Side-chain changes in a minibinder against NifB

The target is the FeMo cofactor biosynthesis protein NifB from Methanosarcinales, possibly a single domain of it: MKKSLKMAIASSDGKVINQHFGKARKFIIIESDGEGIKVLEVRENDPSCGTLEYGGHADDALEKSVSIISDCDAVLCSRIGGGAAEGLQSIGIEPVEAPGFIEENVLAYAKYMLTNSQVLRE

The starting design is a 68-residue minibinder: MESFYELMRRYREEGMVLSDLAELVARQYPGLTEEEVIELVERSGGFSESSKERIGIQIRFKLRLYLN

In silico complex, binder last:
Amino acid sequence: MKKSLKMAIASSDGKVINQHFGKARKFIIIESDGEGIKVLEVRENDPSCGTLEYGGHADDALEKSVSIISDCDAVLCSRIGGGAAEGLQSIGIEPVEAPGFIEENVLAYAKYMLTNSQVLRE
Amino acid sequence: MESFYELMRRYREEGMVLSDLAELVARQYPGLTEEEVIELVERSGGFSESSKERIGIQIRFKLRLYLN
């Protein structure tokens, strides 16, 4: 029974979500049940986005980033390109654009997802 | 003020950032229920199912963020 979410956070300073998915040099791994947060670790990332080609390169960039965050339920970034977002969704990692303070966004997102946000239980 | 469908069209056609779309919707329509967001997104044309799912999540997440 799922009681928490594991999230990869694209942050350069540990306070705000301020990095694009394809340019993040590290991901802060956080687990939350919507009531609190637990920082698990920081994982290094080799940025693979931000160059020129539309298409073919997205698969390579996605594969590298996926291996780093493959155990996460979602990745929270300031921006995520559409191609990367589709790839992430296809492998079960929700691509979330959540610029702003880490704690605020993580708690809100986890609370939203863990309450079966699509349907009210009434 | 722009209608929900005009905002979705701008997002699709003008390269608007998704978090900005979600913020604009949450600001202009703070009373939308999560069920209403799902329905409005579903009725929007020109989006794949995965895009609609992602857009719906982003809007509902932003609405939750501002209500907390």

The site on the target combines a strand, E94 to E97, with a helical face bearing E104, N105, A108, Y109 and Y112. Around these lie R79, I80, A85, Q89 and the stretch from T115 to L120. The binder meets the site mainly through its fourth helix, with further contacts from V17, L18 and S19. Throughout, residues numbered up to 68 are the binder's, and higher numbers are the target's.

All structures and outcomes here are computed predictions, and none has been tested by experiment. Each step alters the template, meaning the best design so far, and is compared with it.

1. The changes are R54→H and Q58→R, both in the fourth helix. R54 lies against target A85 and P95, hydrogen-bonds to the P95 backbone and forms a salt bridge with E97. Q58 touches V96 and E97 and bonds to the E97 backbone. With the template as the baseline, the pair sharply lowers predicted affinity and is dropped. No reliable bound arrangement emerges. Disrupted bonding along the target's strand is a likely cause, though either change could be responsible.

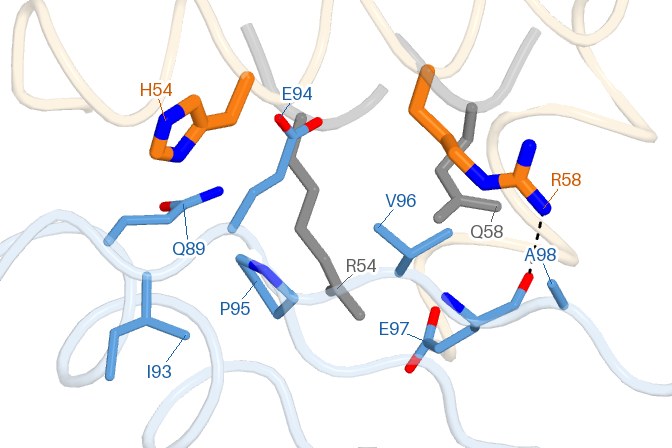
R54→H and Q58→R near target P95, V96 and E97, with old side chains gray, new ones orange and target residues blue. Dashes in these pictures mark polar contacts in a single prediction; the discussion ignores those that don't recur across predictions.

2. E53→R replaces a fourth-helix glutamate that sits close to another negative charge, target E94. After this change, the binder is predicted to hold the target more tightly than the template does. R53 forms a salt bridge with E94, although R54 loses its bond to the P95 backbone. Turning repulsion into attraction probably outweighs that loss. This variant becomes the template.

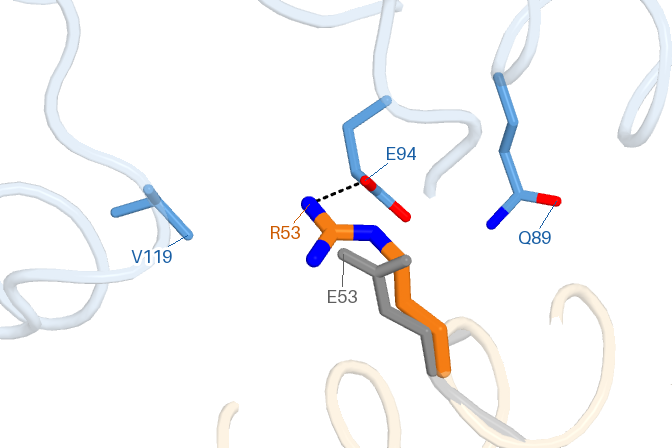
E53→R with target Q89, E94 and V119.

3. I57→P and R60→L come together in the fourth helix. I57 rests against target E94, while R60 touches Y112 and hydrogen-bonds to it. With both changes, the modeled binder holds the target less firmly, so the template stays. P57 only grazes E94 and Y112, while L60 and now F61 touch Y112. The R53 salt bridge disappears, as does the bond from the S50 backbone to target Q89. Proline may distort the helix, but its effect is not isolated.

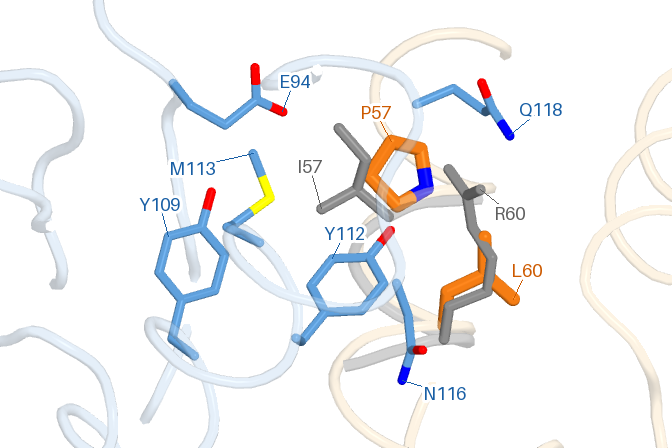
I57→P and R60→L with target E94, Y109 and Y112.

4. E34→Q removes the charge from a third-helix residue that hydrogen-bonds to target N116. Think of it as roughly neutral for predicted binding. Q34 leans on target Y112 instead, and R54 regains its bond to the P95 backbone. The gains and the loss may simply balance, and the template keeps E34.

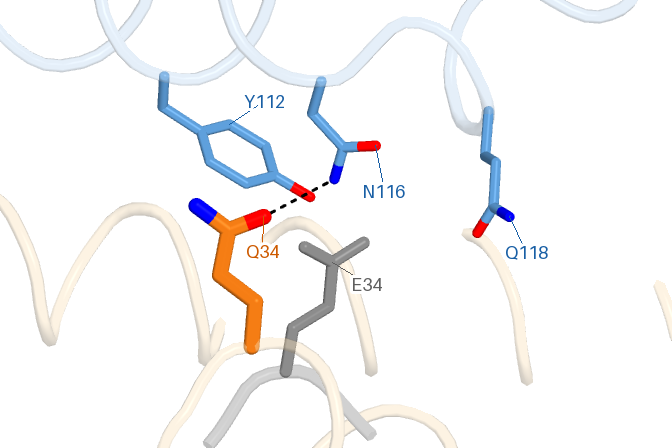
E34→Q with target Y112, N116 and Q118.

5. F61→L alters a fourth-helix ring that spans target V96, A98, N105, A108 and Y109. The modeled complex suggests that this change loosens binding relative to the template. L61 reaches only A108 and Y109, and R54 loses a hydrogen bond to the backbone of target I80. Leucine is still hydrophobic but covers less of the patch, which seems costly in this template. F61 stays.

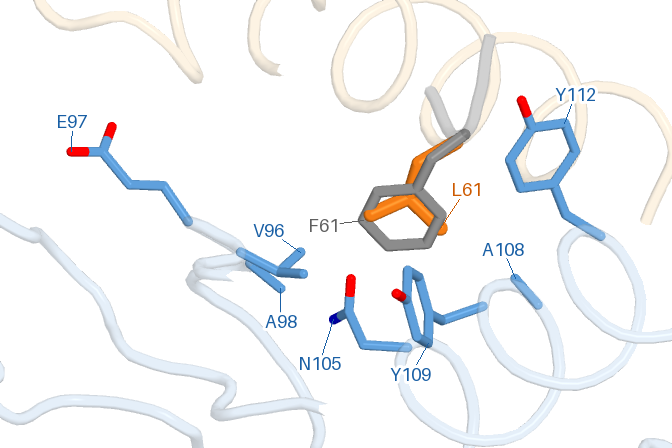
F61→L with target V96, A98, N105, A108 and Y109.

6. T33→S, in a loop, accompanies G56→I, in the fourth helix. Neither old residue has a lasting contact with the target. Against the template baseline, the pair raises predicted affinity, and both changes carry forward. S33 still makes no consistent contact and I56 only brushes target Y112, so contacts explain little. Replacing a flexible glycine may steady the helix, but neither change can be credited alone.

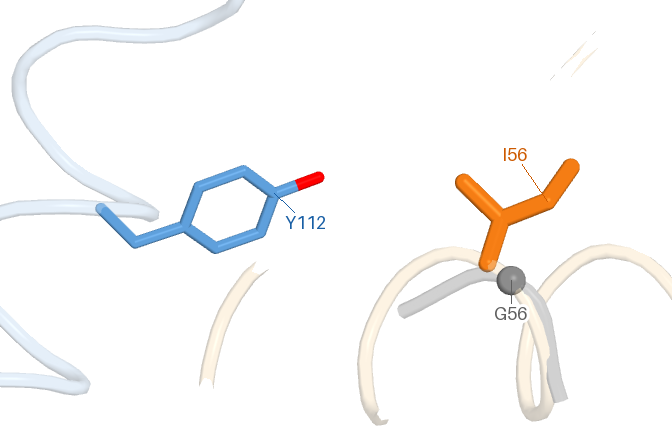
G56→I beside target Y112.

7. The changes are E34→D and R54→P. In this template, E34 touches and hydrogen-bonds to target S117. R54 bonds to the I80 backbone, lies against A85 and P95, and pairs with E97. After both changes, the binder is expected to hold on far more loosely than the template does, and neither is kept. Its placement on the target becomes uncertain. Proline cannot form the salt bridge and tends to break helices, although the shorter aspartate may also contribute.

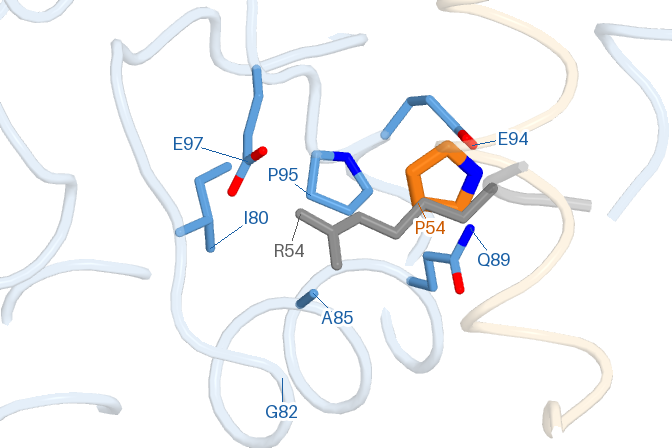
R54→P with target I80, A85, P95 and E97.

8. L65→N puts a polar amide near the end of the fourth helix, where leucine nestles against target E104 and A108. With it, the binder is predicted to hold the target much less firmly, so L65 stays. N65 finds no stable partner, Q58 leaves target V96, and R64 loses its hydrogen bond to T115, although E34 gains contact with V119. Leucine's nonpolar bulk probably helps seat this end of the helix.

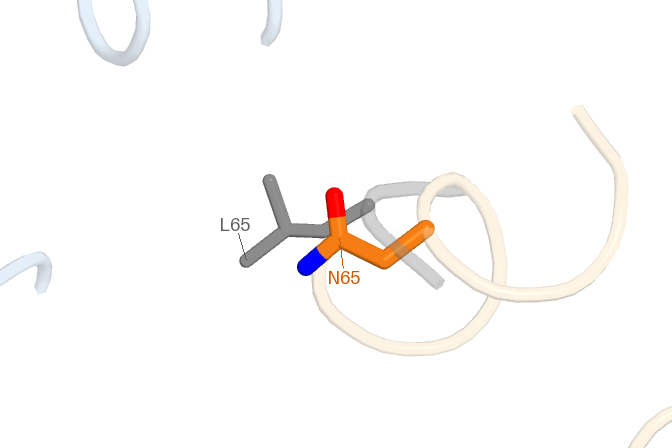
L65→N, shown with the earlier binder laid onto the variant's pose.

9. F61→S puts a small polar side chain in place of the ring that covers target V96, A98, N105, A108 and Y109. Think of this as a large downgrade to predicted binding, which leaves the template unchanged. The variant has no dependable pose on the target. Serine presumably leaves a largely hydrophobic patch uncovered, whereas leucine in step 5 still covers part of it.

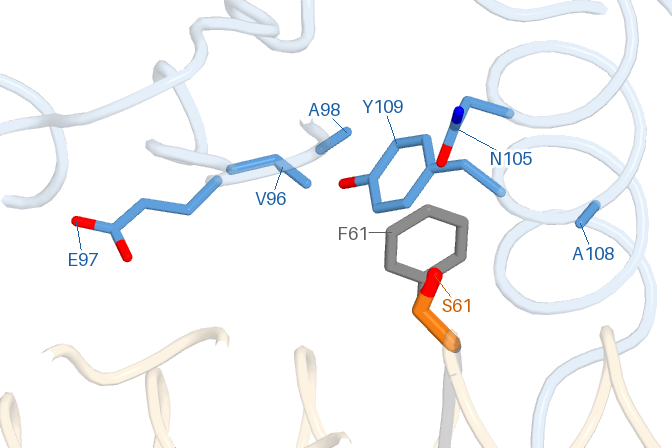
F61→S laid onto the template's pose, near target V96, A108 and Y109.

10. R54→L changes only the arginine that touches target A85 and P95, bonds to the I80 backbone and pairs with E97. Modeling suggests that it greatly loosens binding relative to the template, so R54 stays. No trustworthy contacts can be read for L54. Because leucine suits a helix well, the likely problem is the loss of arginine's charge, reach and hydrogen bonding.

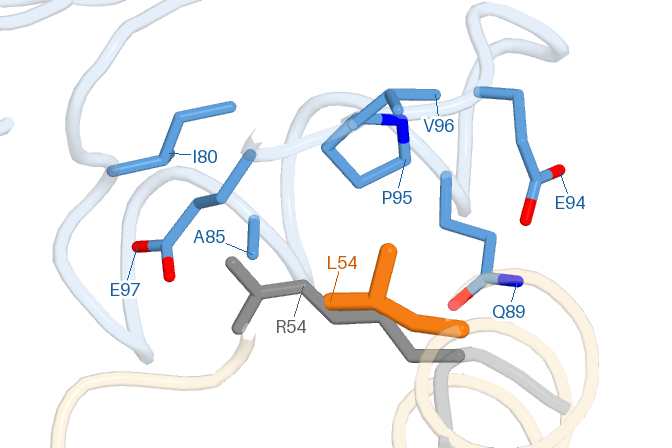
R54→L with target I80, A85, P95 and E97.

11. S19→K is paired with E34→V. S19, in the second helix, touches target E97 and P99 and bonds to E97 through its own backbone, while E34 bonds to S117. With the template as the baseline, the pair steeply lowers computed affinity and is set aside. The binder has no well-defined position. Lysine may crowd a close approach, and valine's side chain cannot hydrogen-bond, but these effects cannot be separated.

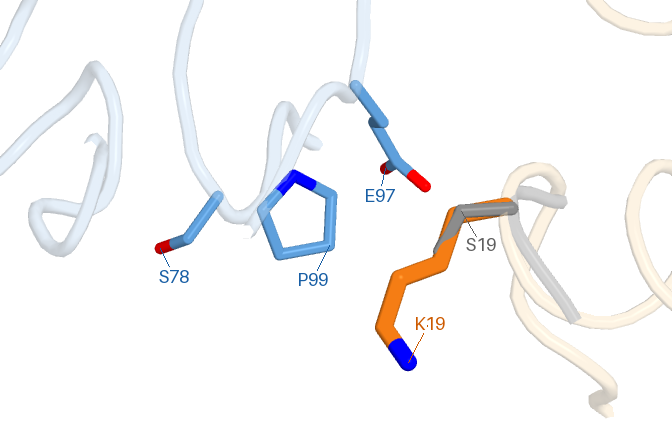
S19→K laid onto the template's pose, near target S78, E97 and P99.

12. R53→E and I57→G alter neighbors on the fourth helix. R53 forms the salt bridge with target E94, and I57 sits against E94 and Y112. After these changes, the binder's predicted hold is far looser than the template's, and both are dropped. No convincing complex results. Renewed charge repulsion, lost packing and a more flexible helix could all play a part.

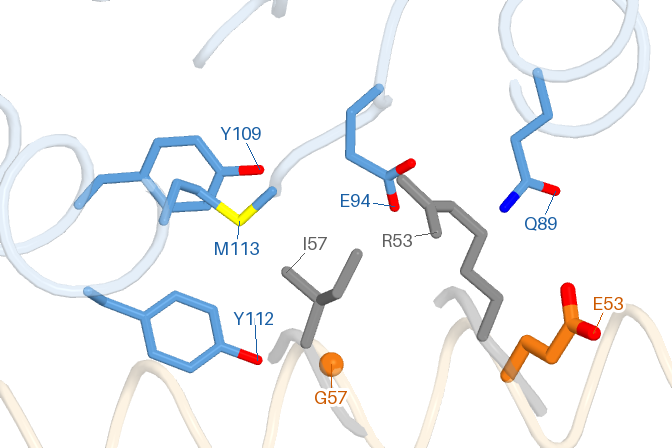
R53→E and I57→G with target E94, Y109 and Y112.

13. E35→T comes with F61→L. E35, in the third helix, has no regular target partner, while F61 spans target V96, A98, N105, A108 and Y109. With the pair, the modeled binder holds the target more firmly, and it becomes the template. T35 hydrogen-bonds to target Q118, and L61 again touches just A108 and Y109. R54 regains the P95 backbone, I57 reaches Y109, and R64 trades its T115 bond for contact with K111. Given step 5, T35 or the altered template may offset the smaller side chain, but E35→T is never tested alone.

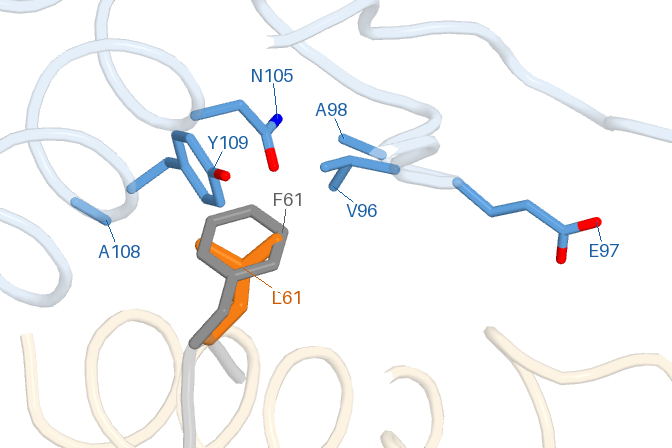
F61→L with target V96, N105, A108 and Y109.

14. R53→E, now on its own, reverses the charge that pairs with target E94. Think of it as a major downgrade to expected binding, so the template keeps R53. The binder can no longer be placed with confidence. Repulsion from E94 fits the direction seen in step 2, though it does not explain why the starting design can dock with the same glutamate.

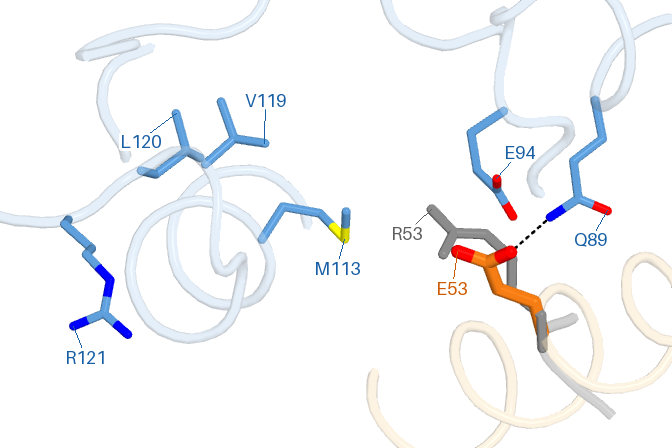
R53→E with target E94, V119 and R121.

15. R60→V shortens a fourth-helix side chain that now lies against target Y112 without hydrogen-bonding to it. The modeled complex suggests that this tightens binding relative to the template, and the change carries forward. V60 still touches Y112, while R53 gains packing against E94 and I57 against Y112. R64 loses contact with A108 and K111. A compact nonpolar residue may let its neighbors settle closer, which also points toward proline as the difficulty in step 3.

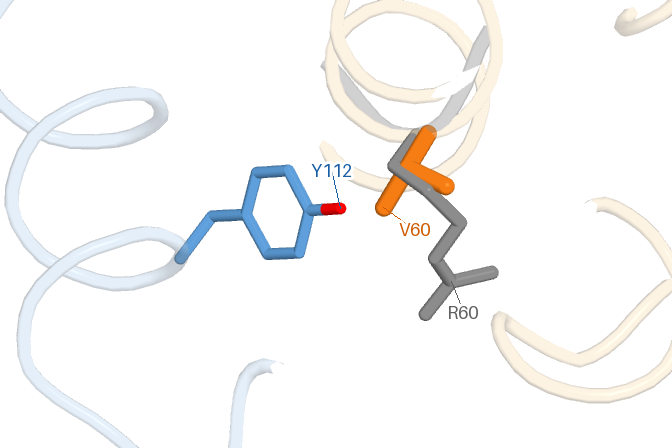
R60→V beside target Y112.

16. The changes are S50→N and L61→E, both in the fourth helix. The S50 backbone hydrogen-bonds to target Q89, and L61 rests on A108 and Y109. Relative to the template, the pair greatly lowers predicted affinity and is not kept. The bound geometry is too uncertain to interpret. Pressing a charge into a hydrophobic patch is a plausible cause, though asparagine's share is unknown.

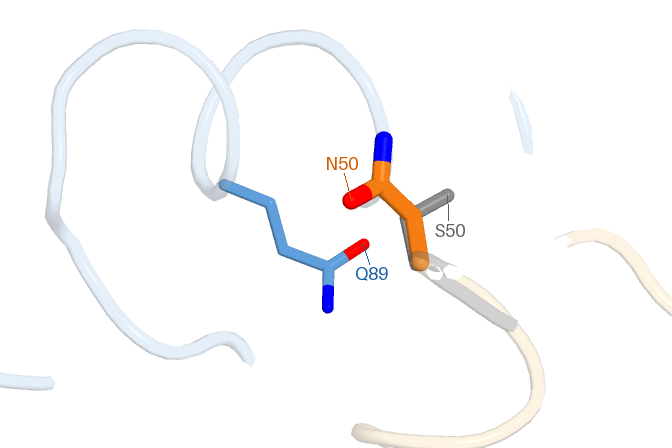
S50→N laid onto the template's pose, beside target Q89.

17. R53→F replaces an arginine that now lies along target E94, forms a salt bridge with it and bonds to the V119 backbone. After this change, the binder is predicted to hold on far more loosely than the template does, so R53 stays. No credible docking emerges. Phenylalanine supplies neither charge nor a hydrogen-bond donor, which suggests that bulk and freedom from repulsion are not enough here.

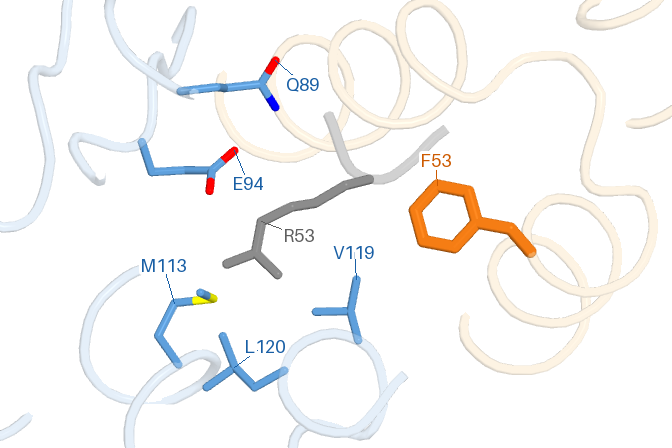
R53→F laid onto the template's pose, near target E94, M113 and V119.

18. R54→W puts a large aromatic group where arginine touches target A85 and P95, bonds to the P95 backbone and pairs with E97. With tryptophan, the binder is expected to hold the target much less firmly, and the template stands. The variant lacks a reliable pose. Like histidine, proline and leucine, tryptophan probably cannot stand in for a long, positively charged side chain reaching E97.

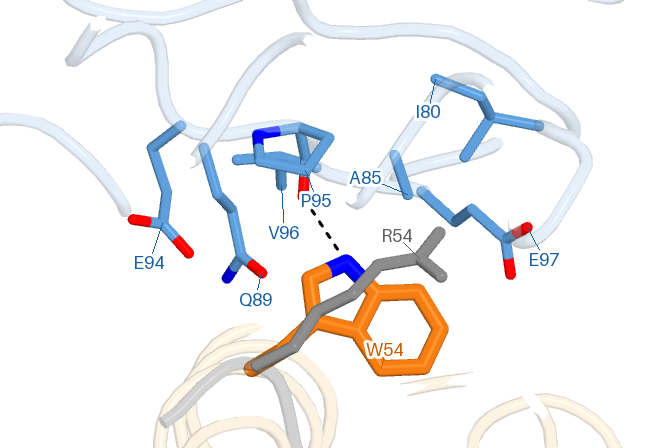
R54→W with target A85, P95 and E97.

The best design overall is the template from step 15, which is predicted to bind far better than the start. It carries T33→S, E35→T, E53→R, G56→I, R60→V and F61→L.

Its sequence is: MESFYELMRRYREEGMVLSDLAELVARQYPGLSETEVIELVERSGGFSESSKRRIIIQIVLKLRLYLN

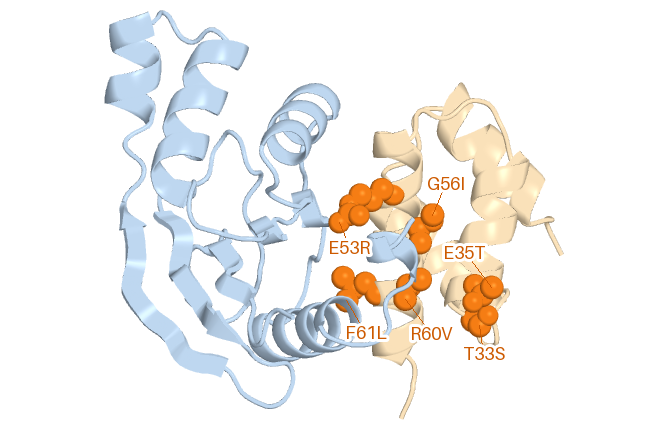
The whole final complex, with the target pale blue, the binder pale orange and side chains that differ from the start as orange spheres.

Against this target, the predictions favor a binder helix that offers positive charge to the acidic strand and nonpolar side chains to the neighboring helical face. Arginines at binder positions 53 and 54 pair with target E94 and E97 and also bond to the target's backbone. Binder S19, S50 and Q58 add hydrogen bonds around them, although none is varied alone.

On the helical face, the predictions favor leucine at binder position 65, a sizable hydrophobic residue at 61, and valine over arginine at 60. Phenylalanine ranks above leucine at 61 in the only direct comparison, yet leucine serves in the best design. There, I56 touches target V119, and I57 spreads across E94, Y109, Y112, M113 and V119. Polar E34 and T35 bond to the region around target Q118, though their separate value is uncertain.

The predictions argue against giving up either arginine, and against polar residues at 61 or 65. Proline or glycine within the contact helix and lysine at 19 also look unfavorable, with the caution that this evidence comes only from paired changes.